Designing a nanobody against a YCII-related protein

The target is a YCII-related protein from the PX clade, possibly a single domain of it: MSEEKHLYAIHCLDDQSCGKADGEPRGGSAKRMGNYPAHKEYQAATANPEDPRFINKVSAGPLVDEVDDYMIGSFFLVAATREEAQKFVDNDPFKKEGVWSTISLERYVSVVGVKPHSGNL

The starting nanobody, numbered sequentially along its chain, is: QVQLQESGGGLVQAGGSLRLSCAASGRISDILEMGWYRQAPGKERELVATIFIGGLPMYADSVRGRFTIARDNAKNTVYLQMNSLNPEDTAVYYCNALIETTDSKKYYIYWGQGTQVTVSS

Predicted starting complex, target first:
Amino acid sequence: MSEEKHLYAIHCLDDQSCGKADGEPRGGSAKRMGNYPAHKEYQAATANPEDPRFINKVSAGPLVDEVDDYMIGSFFLVAATREEAQKFVDNDPFKKEGVWSTISLERYVSVVGVKPHSGNL
Amino acid sequence: QVQLQESGGGLVQAGGSLRLSCAASGRISDILEMGWYRQAPGKERELVATIFIGGLPMYADSVRGRFTIARDNAKNTVYLQMNSLNPEDTAVYYCNALIETTDSKKYYIYWGQGTQVTVSS
């Protein structure tokens, strides 16, 4: 049974077919901007330990390109079972509304930083 | 126990400028994201601009290049510099923030009371 908690890296890339607005170095796709309020609400709810959707987020934030800080995706490092990590990403408004076109979920083993033998994981 | 207080709204002629401020006070551990929404008569509330704890801003397309968001972490305050205002910018502007309270496992979304911006032609 896969009830063990591990670190999972969730790497999400935005749909690049929308492209950037001409001349604007910052922001993100129109789809990301339009869905951000719902995404923010989901992220706040899942950070609350009393919410049934709670997940322990070790790290989270947008991914940006290196040229102009344009948002190209989202990254999450979570301490959870694989099933919990999968459900977390599947229920995000960014997935539901197609902001992310590519999502990978991989088990992460910390060599430096948070260790798998910690009582916290 | 967190309050957001907006200031700086008012009446301005088209082409003019205003600077909005929003100060957060209370039981704050971290402010993860802080920014501005607006609601014009007969319209839904929309995101205008926001800024993450790391300094990365996001702007709605309609204000990009005219509005600038900045935060002063020492004062728990966000500023919105609004230049080249036009009558379509007329709205109530609401401060909004994603805040971790001193209960370090809980993140909440807080709203200000709103400040009126009126741009005359």

All structures and outcomes here are computed predictions, and none has been tested by experiment.

Problem: The first trial changes the binder's tyrosine 59 to arginine in CDR2 and isoleucine 109 to leucine in CDR3. How does it compare with the start?

Solution: The pair is predicted to be neutral. Position 59 only grazes the target with either side chain, and leucine, an isomer of isoleucine, packs against the same helical target residues, Lys40, Glu41 and Ala44. The starting design remains the current lead.

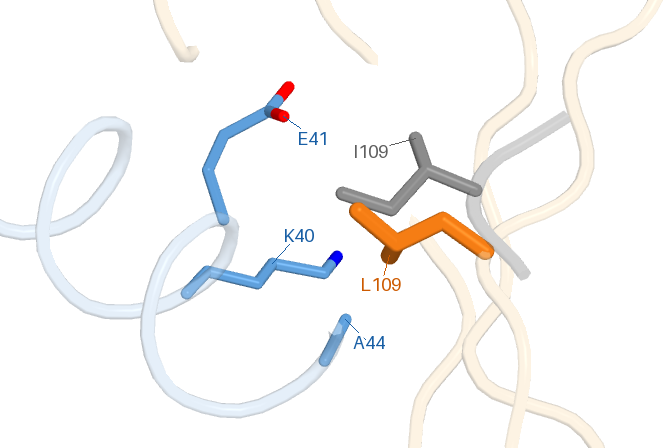
Isoleucine 109 to leucine beside target Lys40, Glu41 and Ala44, with the old side chain gray, the new one orange and the target's residues blue. Only one of the repeated predictions is pictured each time, with dashes for its possible hydrogen bonds; the text counts only contacts that most of the models share.

Problem: What follows from changing leucine 56 to asparagine and tyrosine 59 to tryptophan, both in CDR2?

Solution: Predicted binding is weaker, and the binder has no reliable placement. Leu56 lies against target Pro62, Val64, Asp69 and Met71, a mostly nonpolar patch that may suit an amide poorly. The bulky tryptophan could also be responsible.

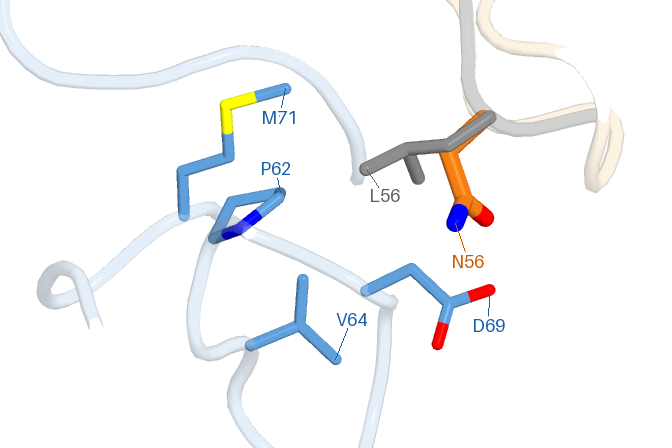
Leucine 56 to asparagine, laid onto the earlier pose, near target Pro62, Val64, Asp69 and Met71.

Problem: How does methionine 58 to tyrosine, in CDR2, fare?

Solution: It gives a large predicted loss. Met58 fits among target Met33, Tyr36 and Met71, whereas the variant cannot be docked with confidence. A rigid ring probably cannot follow the space that a flexible methionine fills.

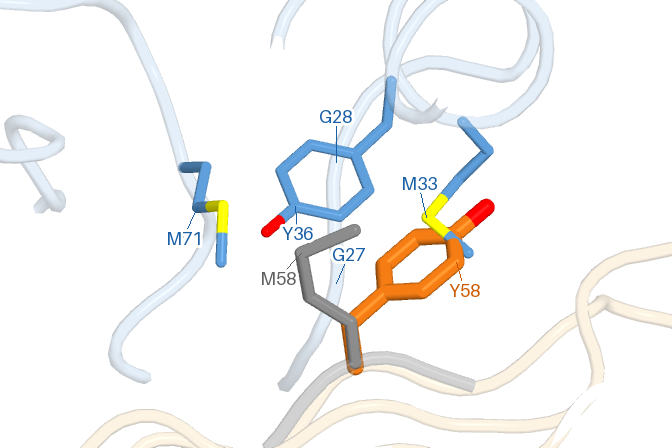
Methionine 58 to tyrosine, laid onto the earlier pose, near target Met33, Tyr36 and Met71.

Problem: Suppose proline 57 goes to glutamate in CDR2 and isoleucine 109 to arginine. What happens?

Solution: The variant is far inferior by the score, and its position is uncertain. In the current lead, Pro57 rests on target Arg26 and Ile109 on the helix bearing Lys40. Arginine might be repelled by that lysine, but the two replacements cannot be judged separately.

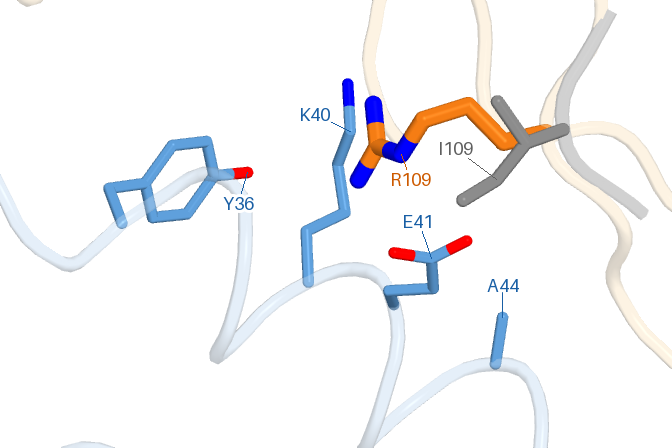
Isoleucine 109 to arginine, laid onto the earlier pose, near target Lys40, Glu41 and Ala44.

Problem: What does leucine 56 to glutamate do by itself?

Solution: It is predicted to be strongly deleterious, leaving no dependable pose. A carboxylate would replace the hydrocarbon covering target Pro62, Val64 and Met71, and would sit near target Asp69. Burying a charge beside a like charge is a plausible cost.

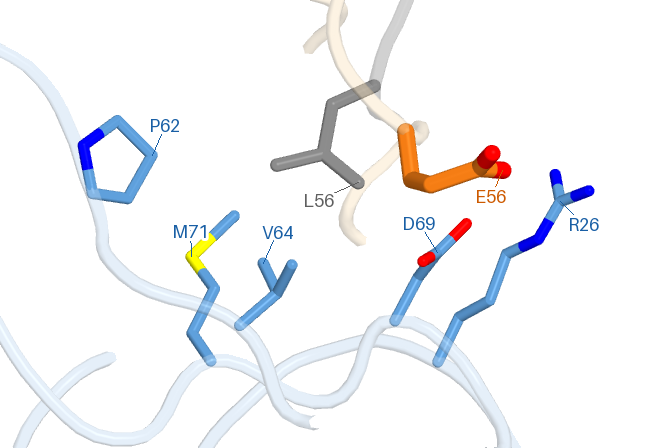
Leucine 56 to glutamate, laid onto the earlier pose, near target Pro62, Val64, Asp69 and Met71.

Problem: In CDR1, what is the effect of glutamate 33 to phenylalanine?

Solution: Predicted binding is much weaker. Glu33 packs against target Tyr36 and Lys40, forming a hydrogen bond with the first and a salt bridge with the second. Phenylalanine can make neither bond, which likely explains why no convincing complex emerges.

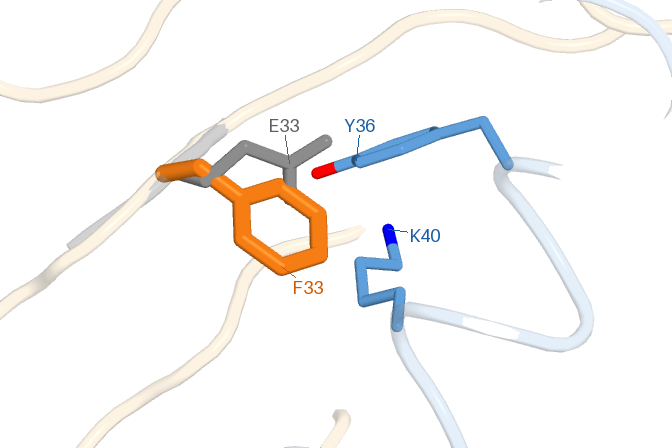
Glutamate 33 to phenylalanine, laid onto the earlier pose, near target Tyr36 and Lys40.

Problem: Where does asparagine 96 to glycine, at the base of CDR3, leave the design?

Solution: The result is a predicted loss, with the binding mode in doubt. Asn96 hydrogen bonds to target Lys40. Glycine has no side chain to do so, and may also loosen the backbone.

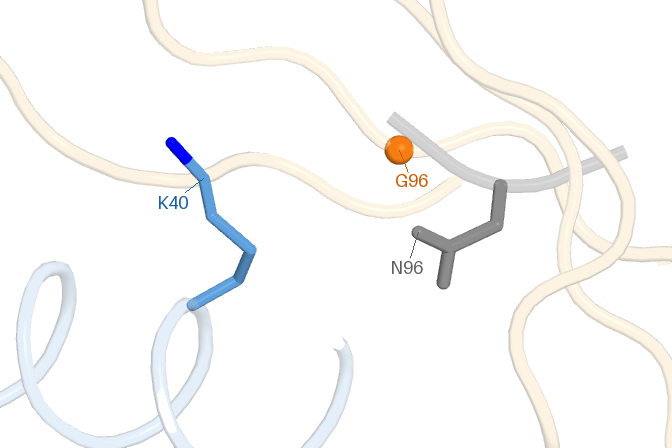
Asparagine 96 to glycine, with target Lys40.

Problem: What comes of phenylalanine 52 to asparagine in CDR2?

Solution: A large predicted loss follows, and the model settles on no clear arrangement. The ring of Phe52 lies against target Tyr36 and Met71. Aromatic and sulfur-containing neighbours suit a broad nonpolar face, which a small amide presumably cannot supply.

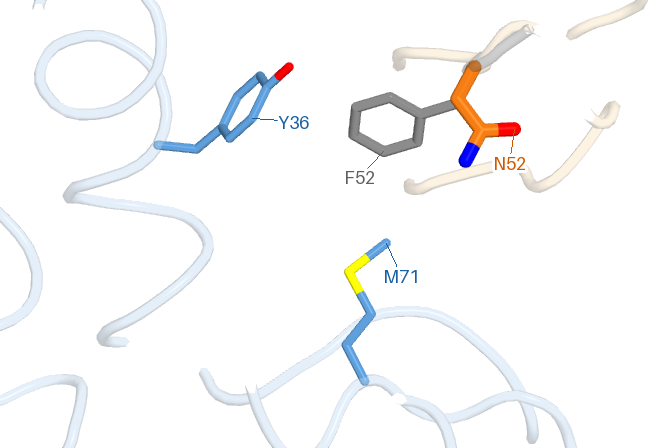
Phenylalanine 52 to asparagine, laid onto the earlier pose, near target Tyr36 and Met71.

Problem: How does isoleucine 109 to tyrosine compare with the current lead?

Solution: It is far inferior by the score and has no trustworthy pose. Leucine kept the packing on target Lys40, Glu41 and Ala44, while both variants with larger, more polar residues fared badly. This suggests room for only a compact aliphatic group.

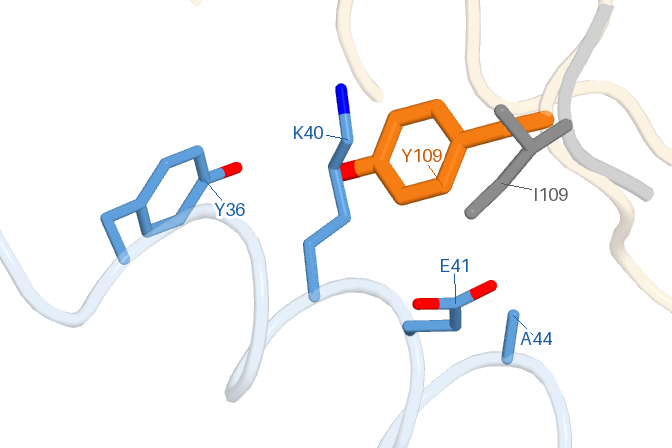
Isoleucine 109 to tyrosine, laid onto the earlier pose, near target Tyr36, Lys40, Glu41 and Ala44.

Problem: Consider lysine 105 to arginine with tyrosine 107 to leucine, both in CDR3. What is the outcome?

Solution: The pair is predicted to be beneficial and becomes the current lead. Tyr107 packed on target Ala47, whereas leucine reaches both Ala44 and Ala47, and its backbone hydrogen bonds to target Asn48. Lys105 brushed target Ala47, Asn48 and Pro49, but arginine makes no lasting contact. A closer fit over the small alanines is plausible, though neither replacement is tested alone.

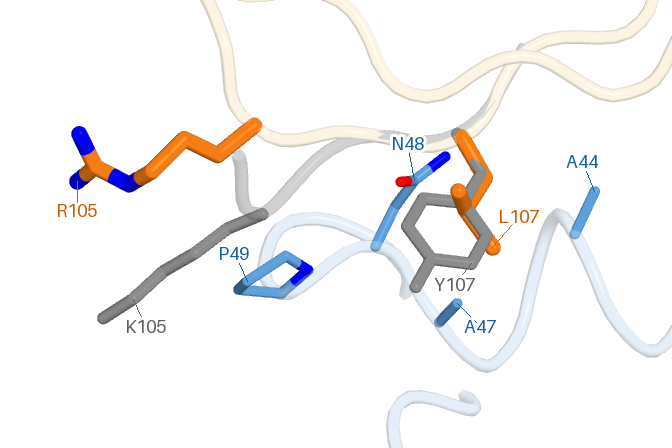
Tyrosine 107 to leucine and lysine 105 to arginine, near target Ala44, Ala47, Asn48 and Pro49.

Problem: What happens when phenylalanine 52 goes to serine and tyrosine 59 to isoleucine?

Solution: Predicted binding is much weaker, and the docking is unreliable. Serine removes the ring from target Tyr36 and Met71, echoing the asparagine result. Tyr59 only skims target Met33, but its replacement may contribute too.

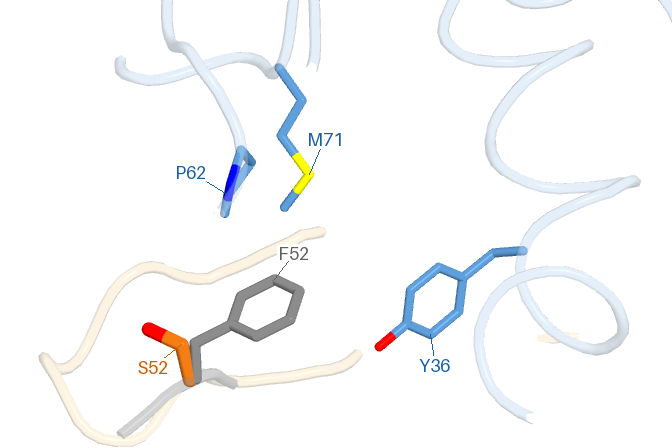
Phenylalanine 52 to serine, laid onto the earlier pose, near target Tyr36, Pro62 and Met71.

Problem: What does threonine 101 to aspartate, in CDR3, bring?

Solution: It brings a predicted gain and joins the current lead. Neither residue touches the target steadily, yet the pose shifts. Binder Pro57 gains packing on target Arg26, while binder Lys106 loses its packing on target Glu50 and binder Leu107 its hydrogen bond to Asn48. These exchanges do not clearly explain the gain.

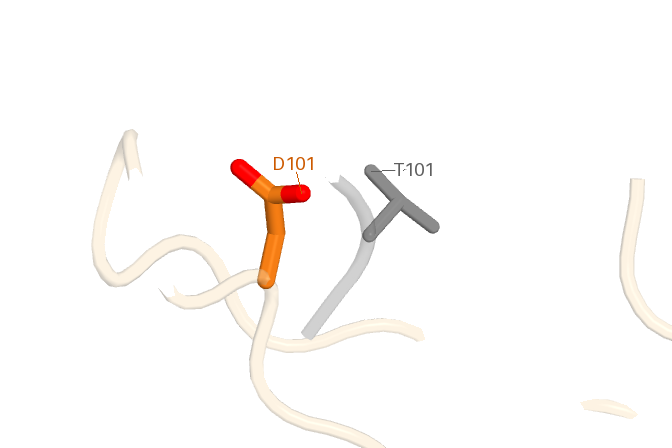
Threonine 101 to aspartate, with no target residue close enough to draw.

Problem: How does leucine 98 to isoleucine, in CDR3, turn out?

Solution: The replacement is predicted to be strongly deleterious. Both isomers pack on target Lys40, but the binder's framework Tyr37 loses its hydrogen bond to that lysine, and binder Leu107 comes off target Ala44. Branching nearer the backbone may disturb the surrounding fit.

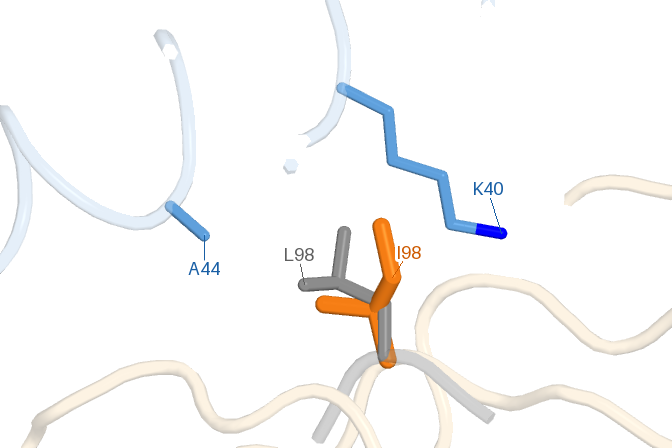
Leucine 98 to isoleucine, near target Lys40 and Ala44.

Problem: What is the effect of leucine 56 to methionine?

Solution: By the score it is about level, so leucine stays. Of leucine's target partners, methionine keeps only Pro62, and binder Glu33 loses its hydrogen bond to target Tyr36. Set beside the asparagine and glutamate variants, this suggests that nonpolar character matters more here than exact shape.

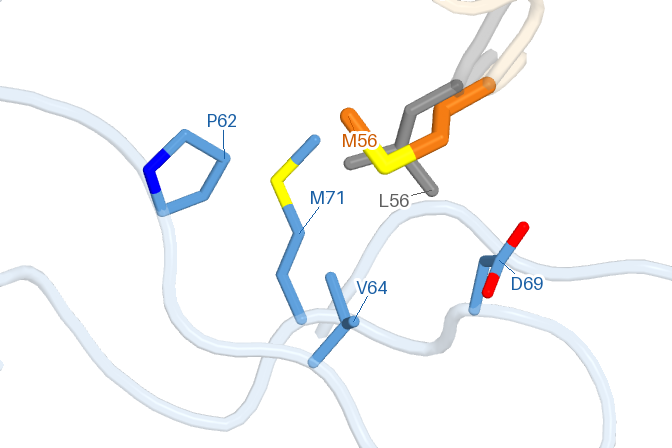
Leucine 56 to methionine, near target Pro62, Val64, Asp69 and Met71.

Problem: And methionine 58 to isoleucine?

Solution: The predicted loss is large, with no well-defined complex. Isoleucine is nonpolar, but shorter and branched. Since tyrosine also fared badly, the space among target Met33, Tyr36 and Met71 seems to need a slender, flexible chain.

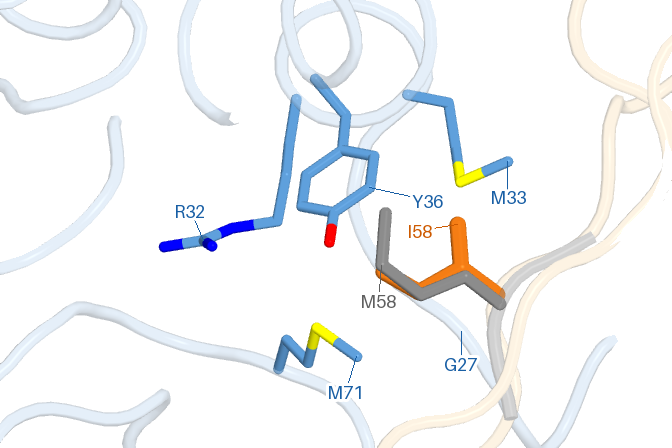
Methionine 58 to isoleucine, laid onto the earlier pose, near target Met33, Tyr36 and Met71.

Problem: What results from threonine 50 to leucine in CDR2 together with leucine 98 to asparagine?

Solution: The variant is inferior by the score. Leu50 packs on target Tyr36, which threonine scarcely reached, and Asn98 still lies against target Lys40. The contacts do not account for the loss, and either replacement could cause it.

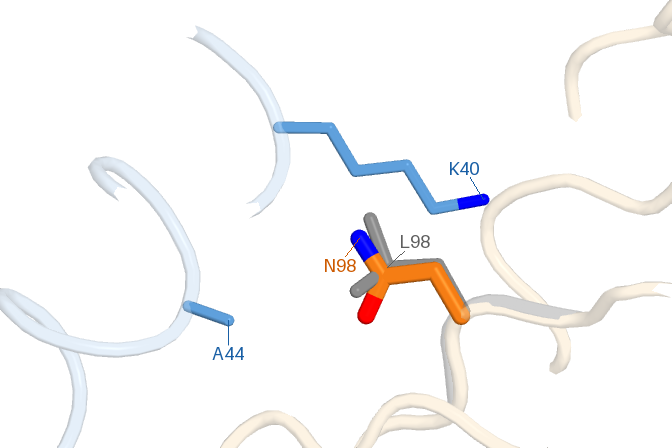
Leucine 98 to asparagine, near target Lys40 and Ala44.

Problem: How does serine 29 to aspartate, in CDR1, affect the design?

Solution: Predicted binding is stronger, and the aspartate is carried forward. Neither side chain makes steady contact with the target. An effect on loop shape or overall charge is conceivable, but the contacts offer no explanation.

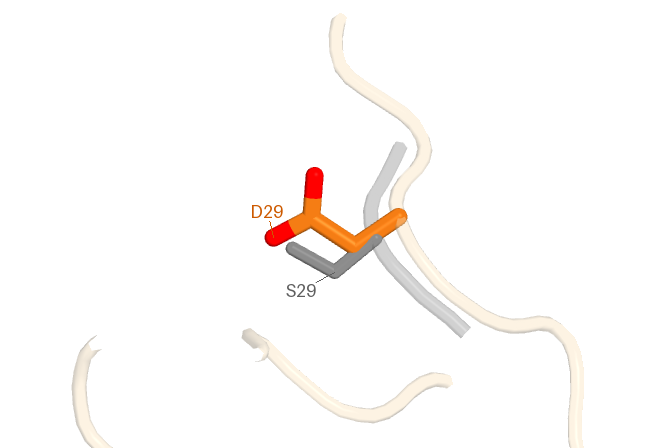
Serine 29 to aspartate, with no target residue close enough to draw.

Problem: What does proline 57 to lysine do?

Solution: It is predicted to be beneficial and is kept. Proline packed on target Arg26, whereas lysine only brushes target Gly27 and Met71. Meanwhile binder Leu56 gains packing on target Pro62, so releasing proline's backbone constraint may let CDR2 settle better.

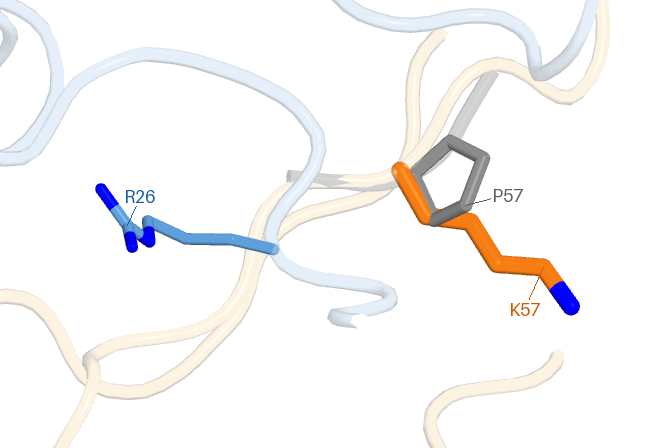
Proline 57 to lysine, near target Arg26.

The best design overall carries serine 29 to aspartate, proline 57 to lysine, threonine 101 to aspartate, lysine 105 to arginine and tyrosine 107 to leucine. It is far superior to the start by the score, and its interface is predicted with confidence. Its sequence is: QVQLQESGGGLVQAGGSLRLSCAASGRIDDILEMGWYRQAPGKERELVATIFIGGLKMYADSVRGRFTIARDNAKNTVYLQMNSLNPEDTAVYYCNALIEDTDSRKLYIYWGQGTQVTVSS

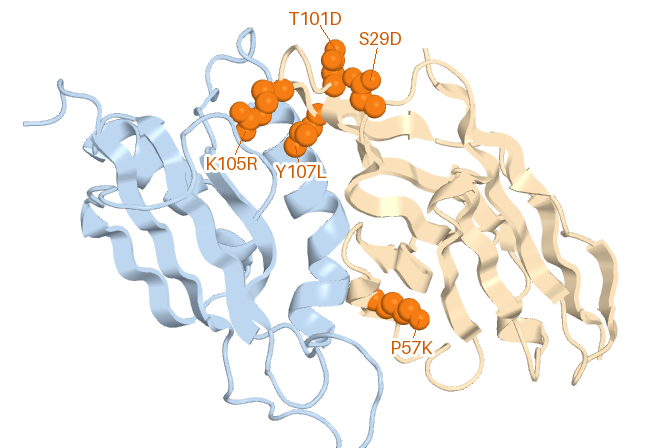
The final complex, with the target pale blue, the binder pale orange and the side chains that differ from the start as orange spheres.

What does this target want from a binder? The predictions favor nonpolar cover for target Met33, Tyr36, Pro62, Val64 and Met71, supplied by an aromatic ring at binder position 52, leucine or methionine at 56, and methionine at 58. They favor polar partners for target Lys40, namely binder Glu33, Asn96 and Tyr37, with Leu98 packed alongside. Compact aliphatic residues at binder positions 107 and 109 suit the helix around target Ala44.

In the final model, binder Leu47 also rests on target Met33 and Tyr36. Binder Asp61 and Arg64 form salt bridges with target Arg26 and Glu24, respectively, although Arg64 also lies near the like-charged Arg26. None of these binder positions was varied.

The predictions argue against small polar residues at binder position 52, a negative charge at 56, tyrosine or isoleucine at 58, isoleucine at 98, tyrosine at 109, and giving up the bonds to target Lys40. The gains come from the rim of the interface and beyond, including the aspartates at 29 and 101, so the predictions favor keeping the core intact and varying the loop positions around it.